The surface this nanobody covered lay across strands, helices and loops of a phospholipase D family protein. Two tryptophans, an alanine, a valine and a proline offered nonpolar contacts, with an aspartate and arginines nearby. Every structure and binding effect described here was computed, and none was measured in an experiment.

The target sequence was: MLKTIASAKRTIRVSAYVFTSREVARALAQAKARGVDVAVAVDARENLSGPARGASAVALSMLLRVGIPVRTIDAFAIHHDKTVTVDGETVQTGSFNFSAAAARKNSEDVLVLWNCPAIAQAYTAHWQSRWVQGTPYRARGES

The starting nanobody, numbered sequentially along its chain rather than by an antibody scheme, was: DVQLVESGGGLVQPGGSLRLSCAASESIVGTSTMAWYRQGPGEQRELVAVIFISGSTAYADSVKGRFTISRDNAKNMVYLLMSNLRPEDTAVYYCNREGGSPWGQGTQVTVSS

Modelled complex:
């Protein structure tokens, strides 16, 4: 995952179920600092009211601080998408969560499709359809 | 903080067109994800259109095919071209960057026969 994010030159689109990894958040912030267009969509229930709420607030606030837009998705069903689409041509997908290492097990599968624009465009279109239905995630006390 | 000034609203008949403009007080349009929102009477503010830093765009289903978001980075301006307007498009329209700046006053769009 971190290598896929580090490879980004133009865009990163993230769909996550639960997002609690400060390491991933830092990698996304570093991509933003390089000038990459980063945007993140997460499941509303798991990140706002689930048991990971506190860790999610920390990780997502790191993104907001550097101007990365974050939206929560509550449309109809649980937002189980776990994808990173890079530069409109690379897709990483699998059963992983963007959670802290404590939830990671060696049984998580990851597929990375390099230089697959048609597939990446489909994932980007799906991401966009969810984004427009989302609600902006805001850090407490943001003015 | 960045100040945002919306303009271009008005009264228009159903099926008509308007072009909204958004002027930002600082040079942020090319380096921020920018969006148009709208708020009808007694309603919450809702996303209408977004233009990401890369220039890619997305639209709410209610306006897809009728509205076009665009920007001019050199002039630090964001635009919303609204075509085939309907009475349900009546709202105060606001622009902002994702992640938030203080909201401007907005510009009223009224679609009435």
């Amino acid at each position: 995952m971190l290598k896929t994010i580090a490879s980004a030159k133009r865009t990163i689109r993230v769909s996550a179920y639960v997002f609690t990894s400060r390491e991933v958040a830092r990698a996304l912030a570093q991509a933003k600092a390089r000038g990459v267009d980063v945007a993140v969509a997460v499941d509303a229930r798991e990140n706002l009211s689930g048991p990971a709420r506190g860790a999610s607030a920390v990780a997502l606030s790191m993104l907001l601080r550097v101007g990365i837009p974050v939206r929560t998705i509550d449309a109809f069903a649980i937002h189980h998408d776990k994808t990173v689409t890079v530069d409109g041509e690379t897709v990483q997908t699998g059963s992983f969560n963007f959670s802290a290492a404590a939830a990671r097990k060696n049984s998580e599968d990851v597929l990375v499709l390099w230089n697959c624009p048609a597939i990446a465009q489909a994932y980007t279109a799906h991401w966009q359809s969810r984004w427009v239905q989302g609600t902006p995630y805001r850090a407490r006390g943001e003015s | 903080d960045v100040q945002l000034v919306e303009s271009g609203g008005g009264l228009v008949q159903p099926g008509g067109s308007l072009r909204l403009s958004c002027a930002a007080s600082e040079s942020i349009v090319g380096t921020s994800t920018m969006a148009w929102y709208r708020q009808g009477p007694g309603e919450q503010r809702e996303l209408v259109a977004v233009i990401f830093i890369s220039g890619s765009t997305a639209y709410a289903d209610s306006v897809k095919g009728r509205f076009t978001i665009s920007r001019d980075n050199a002039k630090n301006m964001v635009y919303l071209l609204m075509s085939n307007l309907r009475p349900e498009d009546t709202a105060v329209y606001y622009c902002n960057r994702e992640g938030g700046s203080p909201w401007g006053q907005g510009t009223q769009v009224t679609v009435s026969s």

At the outset, the binder's CDR2 loop rested F52 against target A39, W127 and W131, hydrogen-bonded to target D37 through I53 and S54, and set A58 against target Q128. Framework L47 met target V132, while E98 in CDR3 lay against target P69 and formed a salt bridge with target R71. Each trial was made from the best design so far, the baseline, and compared with it.

We begin with F52Y/S54R, which sharply decreased predicted affinity. The binder could no longer be placed with confidence. Tyrosine added a hydroxyl to the ring that had met the target's tryptophans, and arginine replaced a small serine bonded to target D37. An opposite charge looks attractive there, but either mutation may have crowded the site.

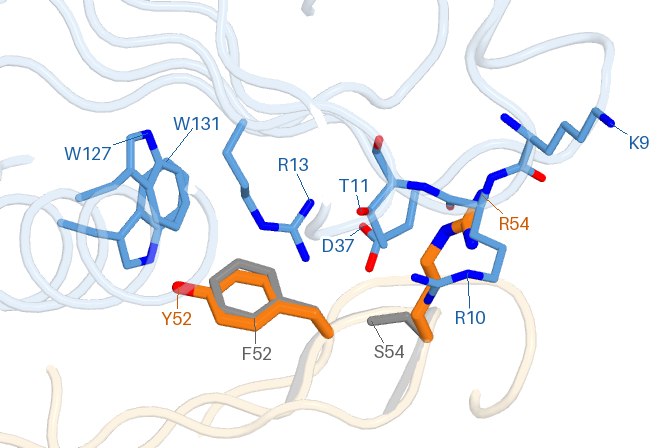
F52Y/S54R is laid onto the earlier pose near target D37, W127 and W131, with old side chains gray, new ones orange and target residues blue. Each close-up shows one of several predicted models, with close polar atoms joined by dashes; some don't hold up in repeat predictions, and the text doesn't count them.

With G100A/S101T, in the second trial, the modelled interface improved. Both new CDR3 residues only grazed target R138, much as G100 had, which explained little. The gains appeared elsewhere: binder T33 settled against target P69, binder Y37 hydrogen-bonded to target R71, and binder E98 reached target W131. Perhaps a less flexible loop seated the binder better. Both mutations entered the baseline.

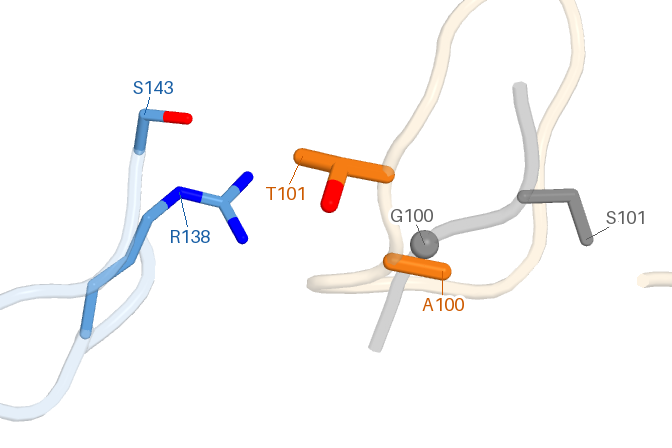
G100A/S101T is shown with target R138 and S143.

The third trial, I53S/E98L, gave a far poorer predicted binder, with no reliable placement. Binder I53 had leaned on target K32 and D37, and serine offered less surface for that. Leucine at 98 could in principle still pack on target P69 and W131, but could not pair with target R71. The lost salt bridge was a plausible cause, though it was not tested alone.

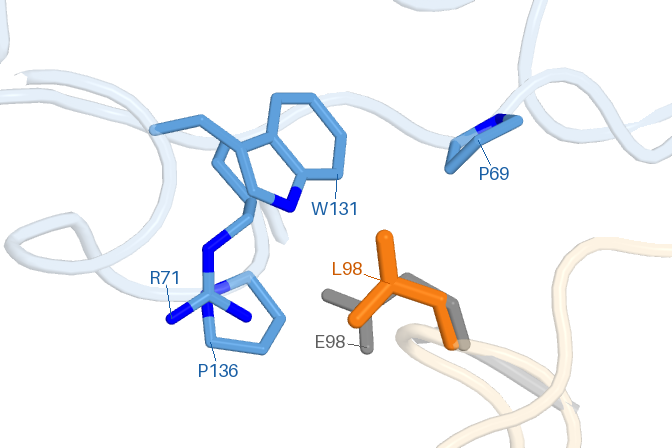
E98L is laid onto the earlier pose beside target P69, R71, W131 and P136.

Next came I53R/G99Y, and the modelled interaction got much weaker. The binder adopted a different pose. Its residue 53 left target K32 and D37 and, now positive, sat near the like charge of target R130. Binder G99 had made a backbone hydrogen bond to target R138, whereas Y99 lay against target T93, G94, D109 and L111. These new contacts apparently did not make up for the old arrangement.

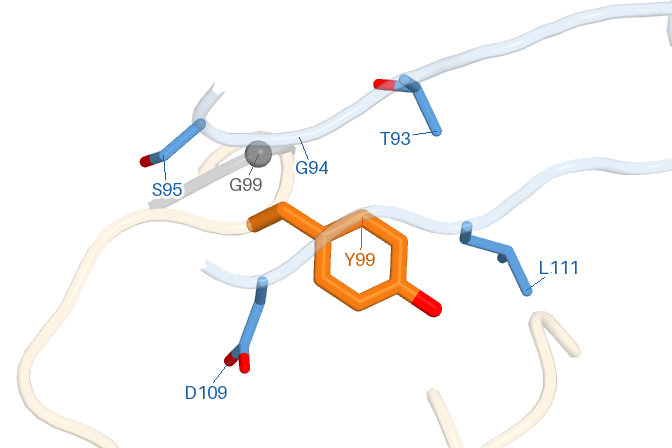
G99Y is shown near target T93, G94, D109 and L111, with the old binder laid onto the new pose.

In the fifth trial, I53T/Y59F was predicted to bind more tightly. Where isoleucine had packed against target K32 and D37, threonine hydrogen-bonded to D37. Binder residue 59 only brushed target V132, before and after. A branched side chain with a hydroxyl plausibly suited this charged spot, although a contribution from Y59F could not be excluded. Both mutations were carried forward.

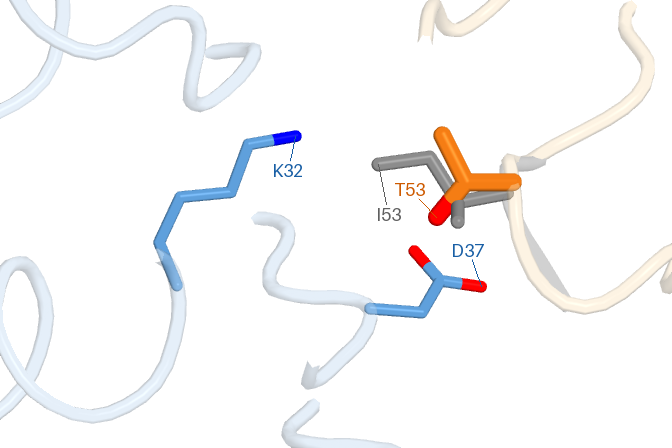
I53T is shown beside target K32 and D37.

From that baseline, T53S/E98L made the modelled interface deteriorate badly, and no dependable pose emerged. Serine retained a hydroxyl that might have served target D37, while leucine again removed the charge facing target R71. Two large setbacks now shared E98L, pointing toward the salt bridge, but both also had serine at binder position 53.

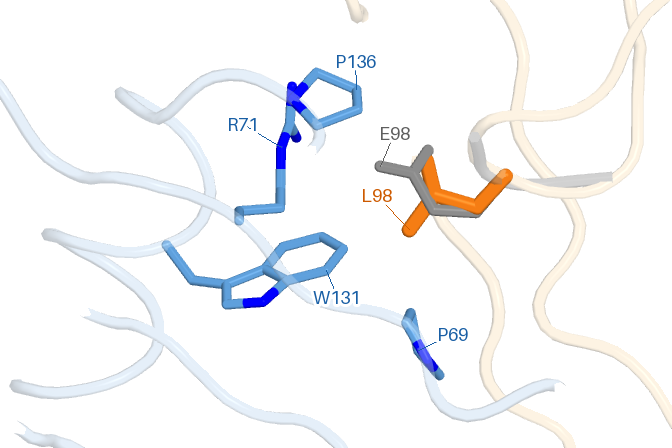
E98L is overlaid on the earlier pose among target P69, R71, W131 and P136.

The seventh trial introduced S54D/S56Y, and predicted affinity fell steeply. In the baseline, binder S54 hydrogen-bonded to target D37, and binder S56 to target R13. The variant's position was uncertain, but aspartate would have put one negative charge beside another, and tyrosine may have been too long to keep the bond to the arginine.

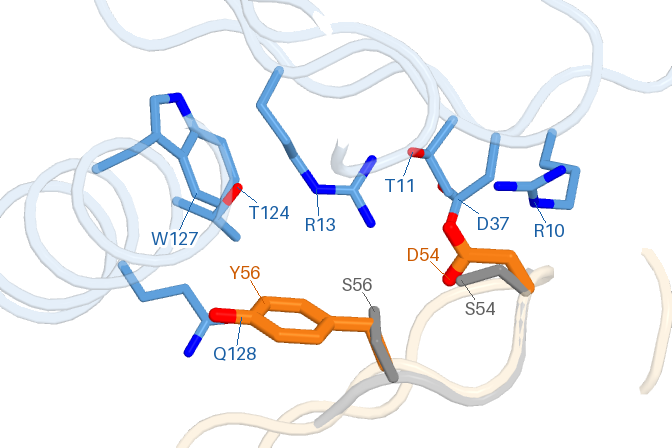
S54D/S56Y is laid onto the earlier pose near target R13, D37, W127 and Q128.

T33Y/F52T, the eighth trial, was predicted to bind far more weakly. Binder T33, in CDR1, had touched target P69, while F52 covered target A39, W127 and W131. The mutations added a ring at the first site and removed one from the second, leaving no convincing pose. An aromatic group in one place apparently could not stand in for one in the other.

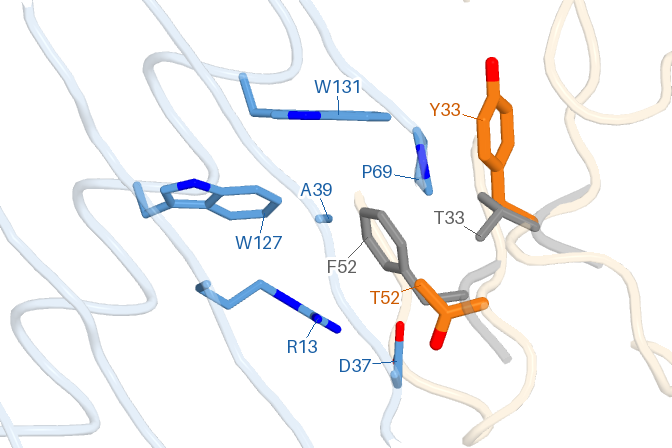
T33Y/F52T is overlaid on the earlier pose with target A39, P69, W127 and W131.

The ninth trial, F52V/T53V, also produced a much poorer predicted binder, whose placement was unresolved. Valine kept binder position 52 nonpolar but offered the target's tryptophans much less surface. At 53 it mimicked threonine's shape without the hydroxyl, beside target D37. Either loss could have mattered.

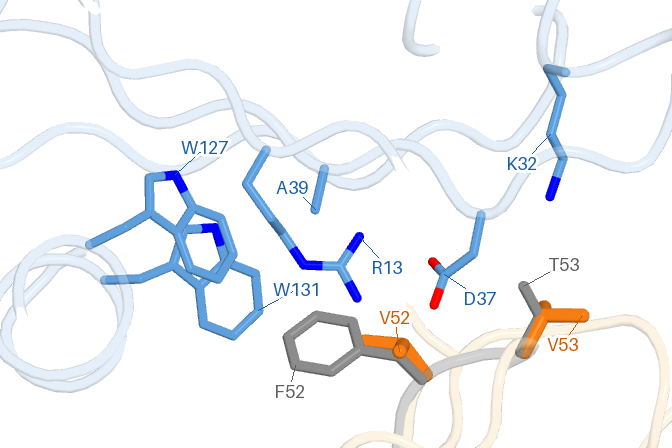
F52V/T53V is laid onto the earlier pose by target D37, A39, W127 and W131.

With F52M/S56H in the tenth trial, the modelled interaction weakened greatly, and the binder moved. Its M52 lay against target A122, Y123 and H126, away from the tryptophans that phenylalanine had covered. Its H56 touched target A125, where serine had bonded to target R13. This suggested that a flexible chain and a larger polar ring together could not hold the original alignment.

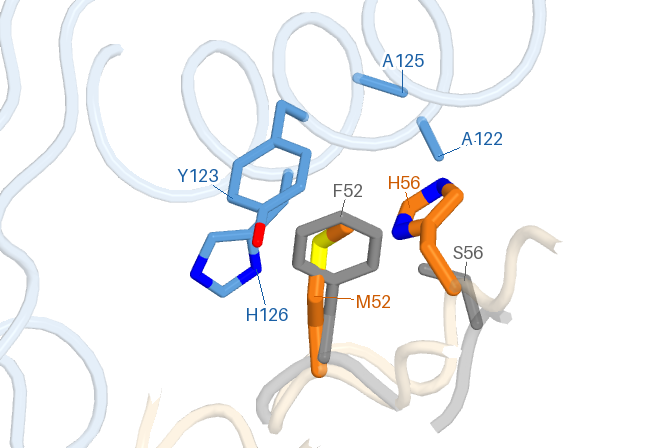
F52M/S56H is shown with target A122, Y123, A125 and H126, the old binder laid onto the new pose.

In the eleventh trial, F52V/S54L brought a large decrease in predicted affinity. No trustworthy pose remained to inspect. The mutations removed both the ring facing target W127 and W131 and the hydroxyl facing target D37, where a bulky, greasy leucine was probably a poor neighbour for the carboxylate.

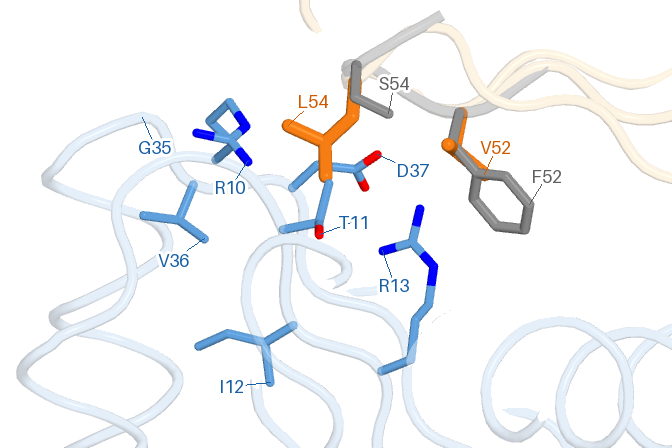
F52V/S54L is overlaid on the earlier pose near target T11, R13 and D37.

Then came T31W/A58F, and the modelled interface deteriorated severely. Binder T31 had only skimmed target K32, and binder A58 had sat against target Q128. Both became large aromatics, and the binder lost any well-defined position. There may have been little room beyond alanine's methyl group, though the tryptophan could also have been responsible.

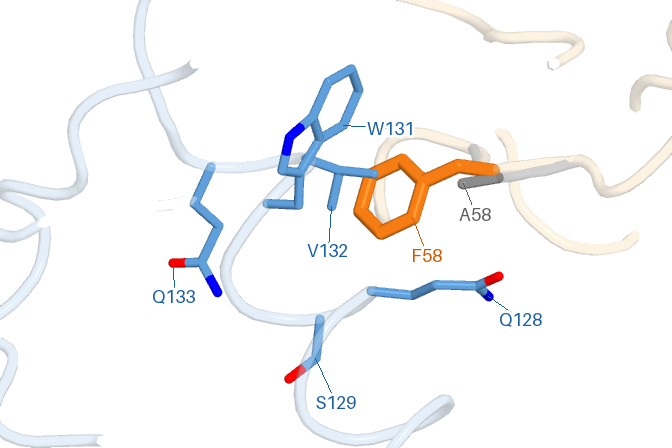
A58F is laid onto the earlier pose beside target Q128, W131 and V132.

The thirteenth trial, T33I/F59L, was predicted to bind much more weakly, and its docking was uncertain. The earlier contacts did not explain this well. Isoleucine seemed a reasonable replacement for threonine against target P69, and binder F59 had hardly reached target V132. An effect on the binder's own shape was possible.

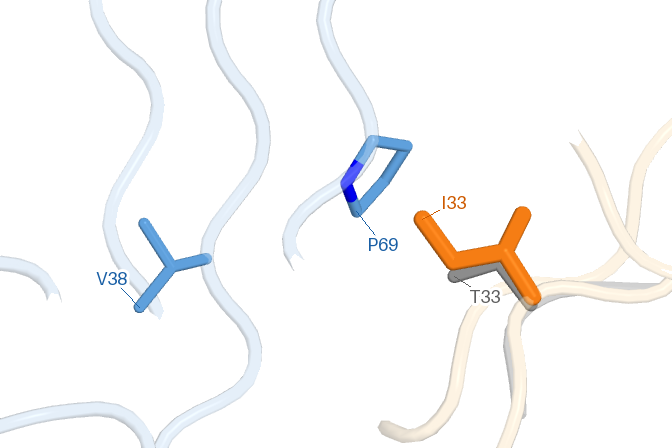
T33I is overlaid on the earlier pose next to target V38 and P69.

T33S/F52M, in the fourteenth trial, made the modelled interaction far weaker. Serine dropped a methyl group from the residue touching target P69, and methionine replaced the flat ring against target A39, W127 and W131. With no settled pose to examine, looser packing at those sites remained an inference.

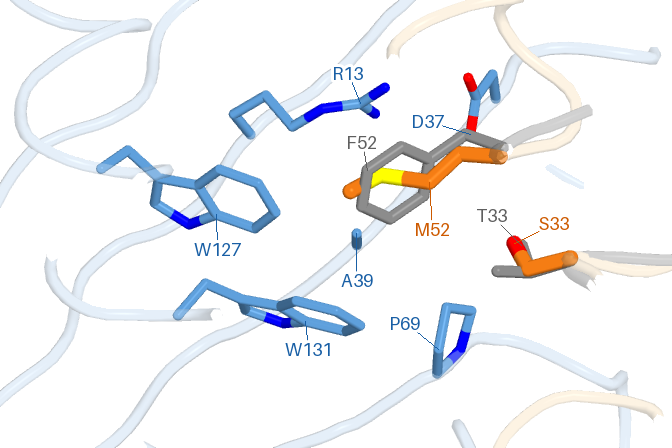
T33S/F52M is laid onto the earlier pose with target A39, P69, W127 and W131.

For F52T/S56P, the fifteenth trial, predicted affinity decreased drastically, and the binder found no clear seat. Threonine offered the target's tryptophans little of what phenylalanine had. Proline removed the hydroxyl available to target R13 and may also have bent the CDR2 backbone.

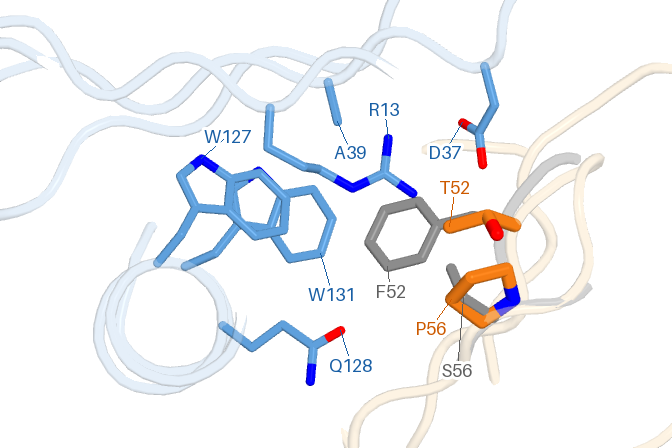
F52T/S56P is overlaid on the earlier pose near target R13, A39, W127 and W131.

The sixteenth trial, F52Y/S54A, yielded a far poorer predicted binder, again without a reliable pose. The chemistry changed only modestly: a hydroxyl was added by the target's tryptophans and another removed by target D37. Arginine's bulk, a suspect in the first trial, was absent here. Still, both trials introduced tyrosine and removed serine, so those effects could not be separated.

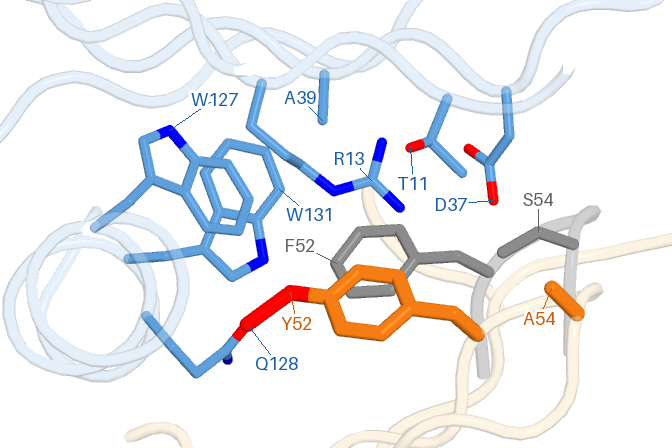
F52Y/S54A is shown with target D37, A39, W127 and W131.

The best design overall was therefore the one from the fifth trial, carrying I53T/Y59F/G100A/S101T. It was a far better predicted binder than the starting nanobody, although its interface was modelled with only moderate confidence.

Its sequence was: DVQLVESGGGLVQPGGSLRLSCAASESIVGTSTMAWYRQGPGEQRELVAVIFTSGSTAFADSVKGRFTISRDNAKNMVYLLMSNLRPEDTAVYYCNREGATPWGQGTQVTVSS

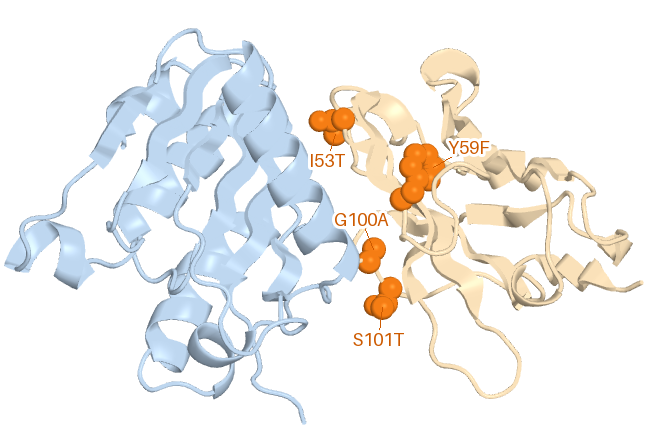
The whole final complex is shown with the target pale blue, the binder pale orange and the side chains of I53T/Y59F/G100A/S101T as orange spheres.

So what did this target want from a binder? Mutations always came in pairs, so each preference was an inference. In CDR2, the predictions favored phenylalanine at 52 against target A39, W127 and W131, followed by small hydroxyl-bearing residues: T53 and S54 for target D37, and S56 for target R13. In CDR3, they favored glutamate at 98, pairing with target R71 while resting on target P69 and W131, with alanine and threonine at binder positions 100 and 101 perhaps helping indirectly. Threonine at 33 against target P69, alanine at 58 against target Q128, and the never-varied L47 against target V132 completed the interface.

The changes to avoid, by these predictions, were replacing binder F52, even with tyrosine, giving up the serines at 54 and 56, removing the charge at 98, resizing T33, and adding bulky rings at 31 and 58 or at 99. The favored binder offered one well-placed aromatic ring, compact hydrogen-bonding neighbours and a salt bridge.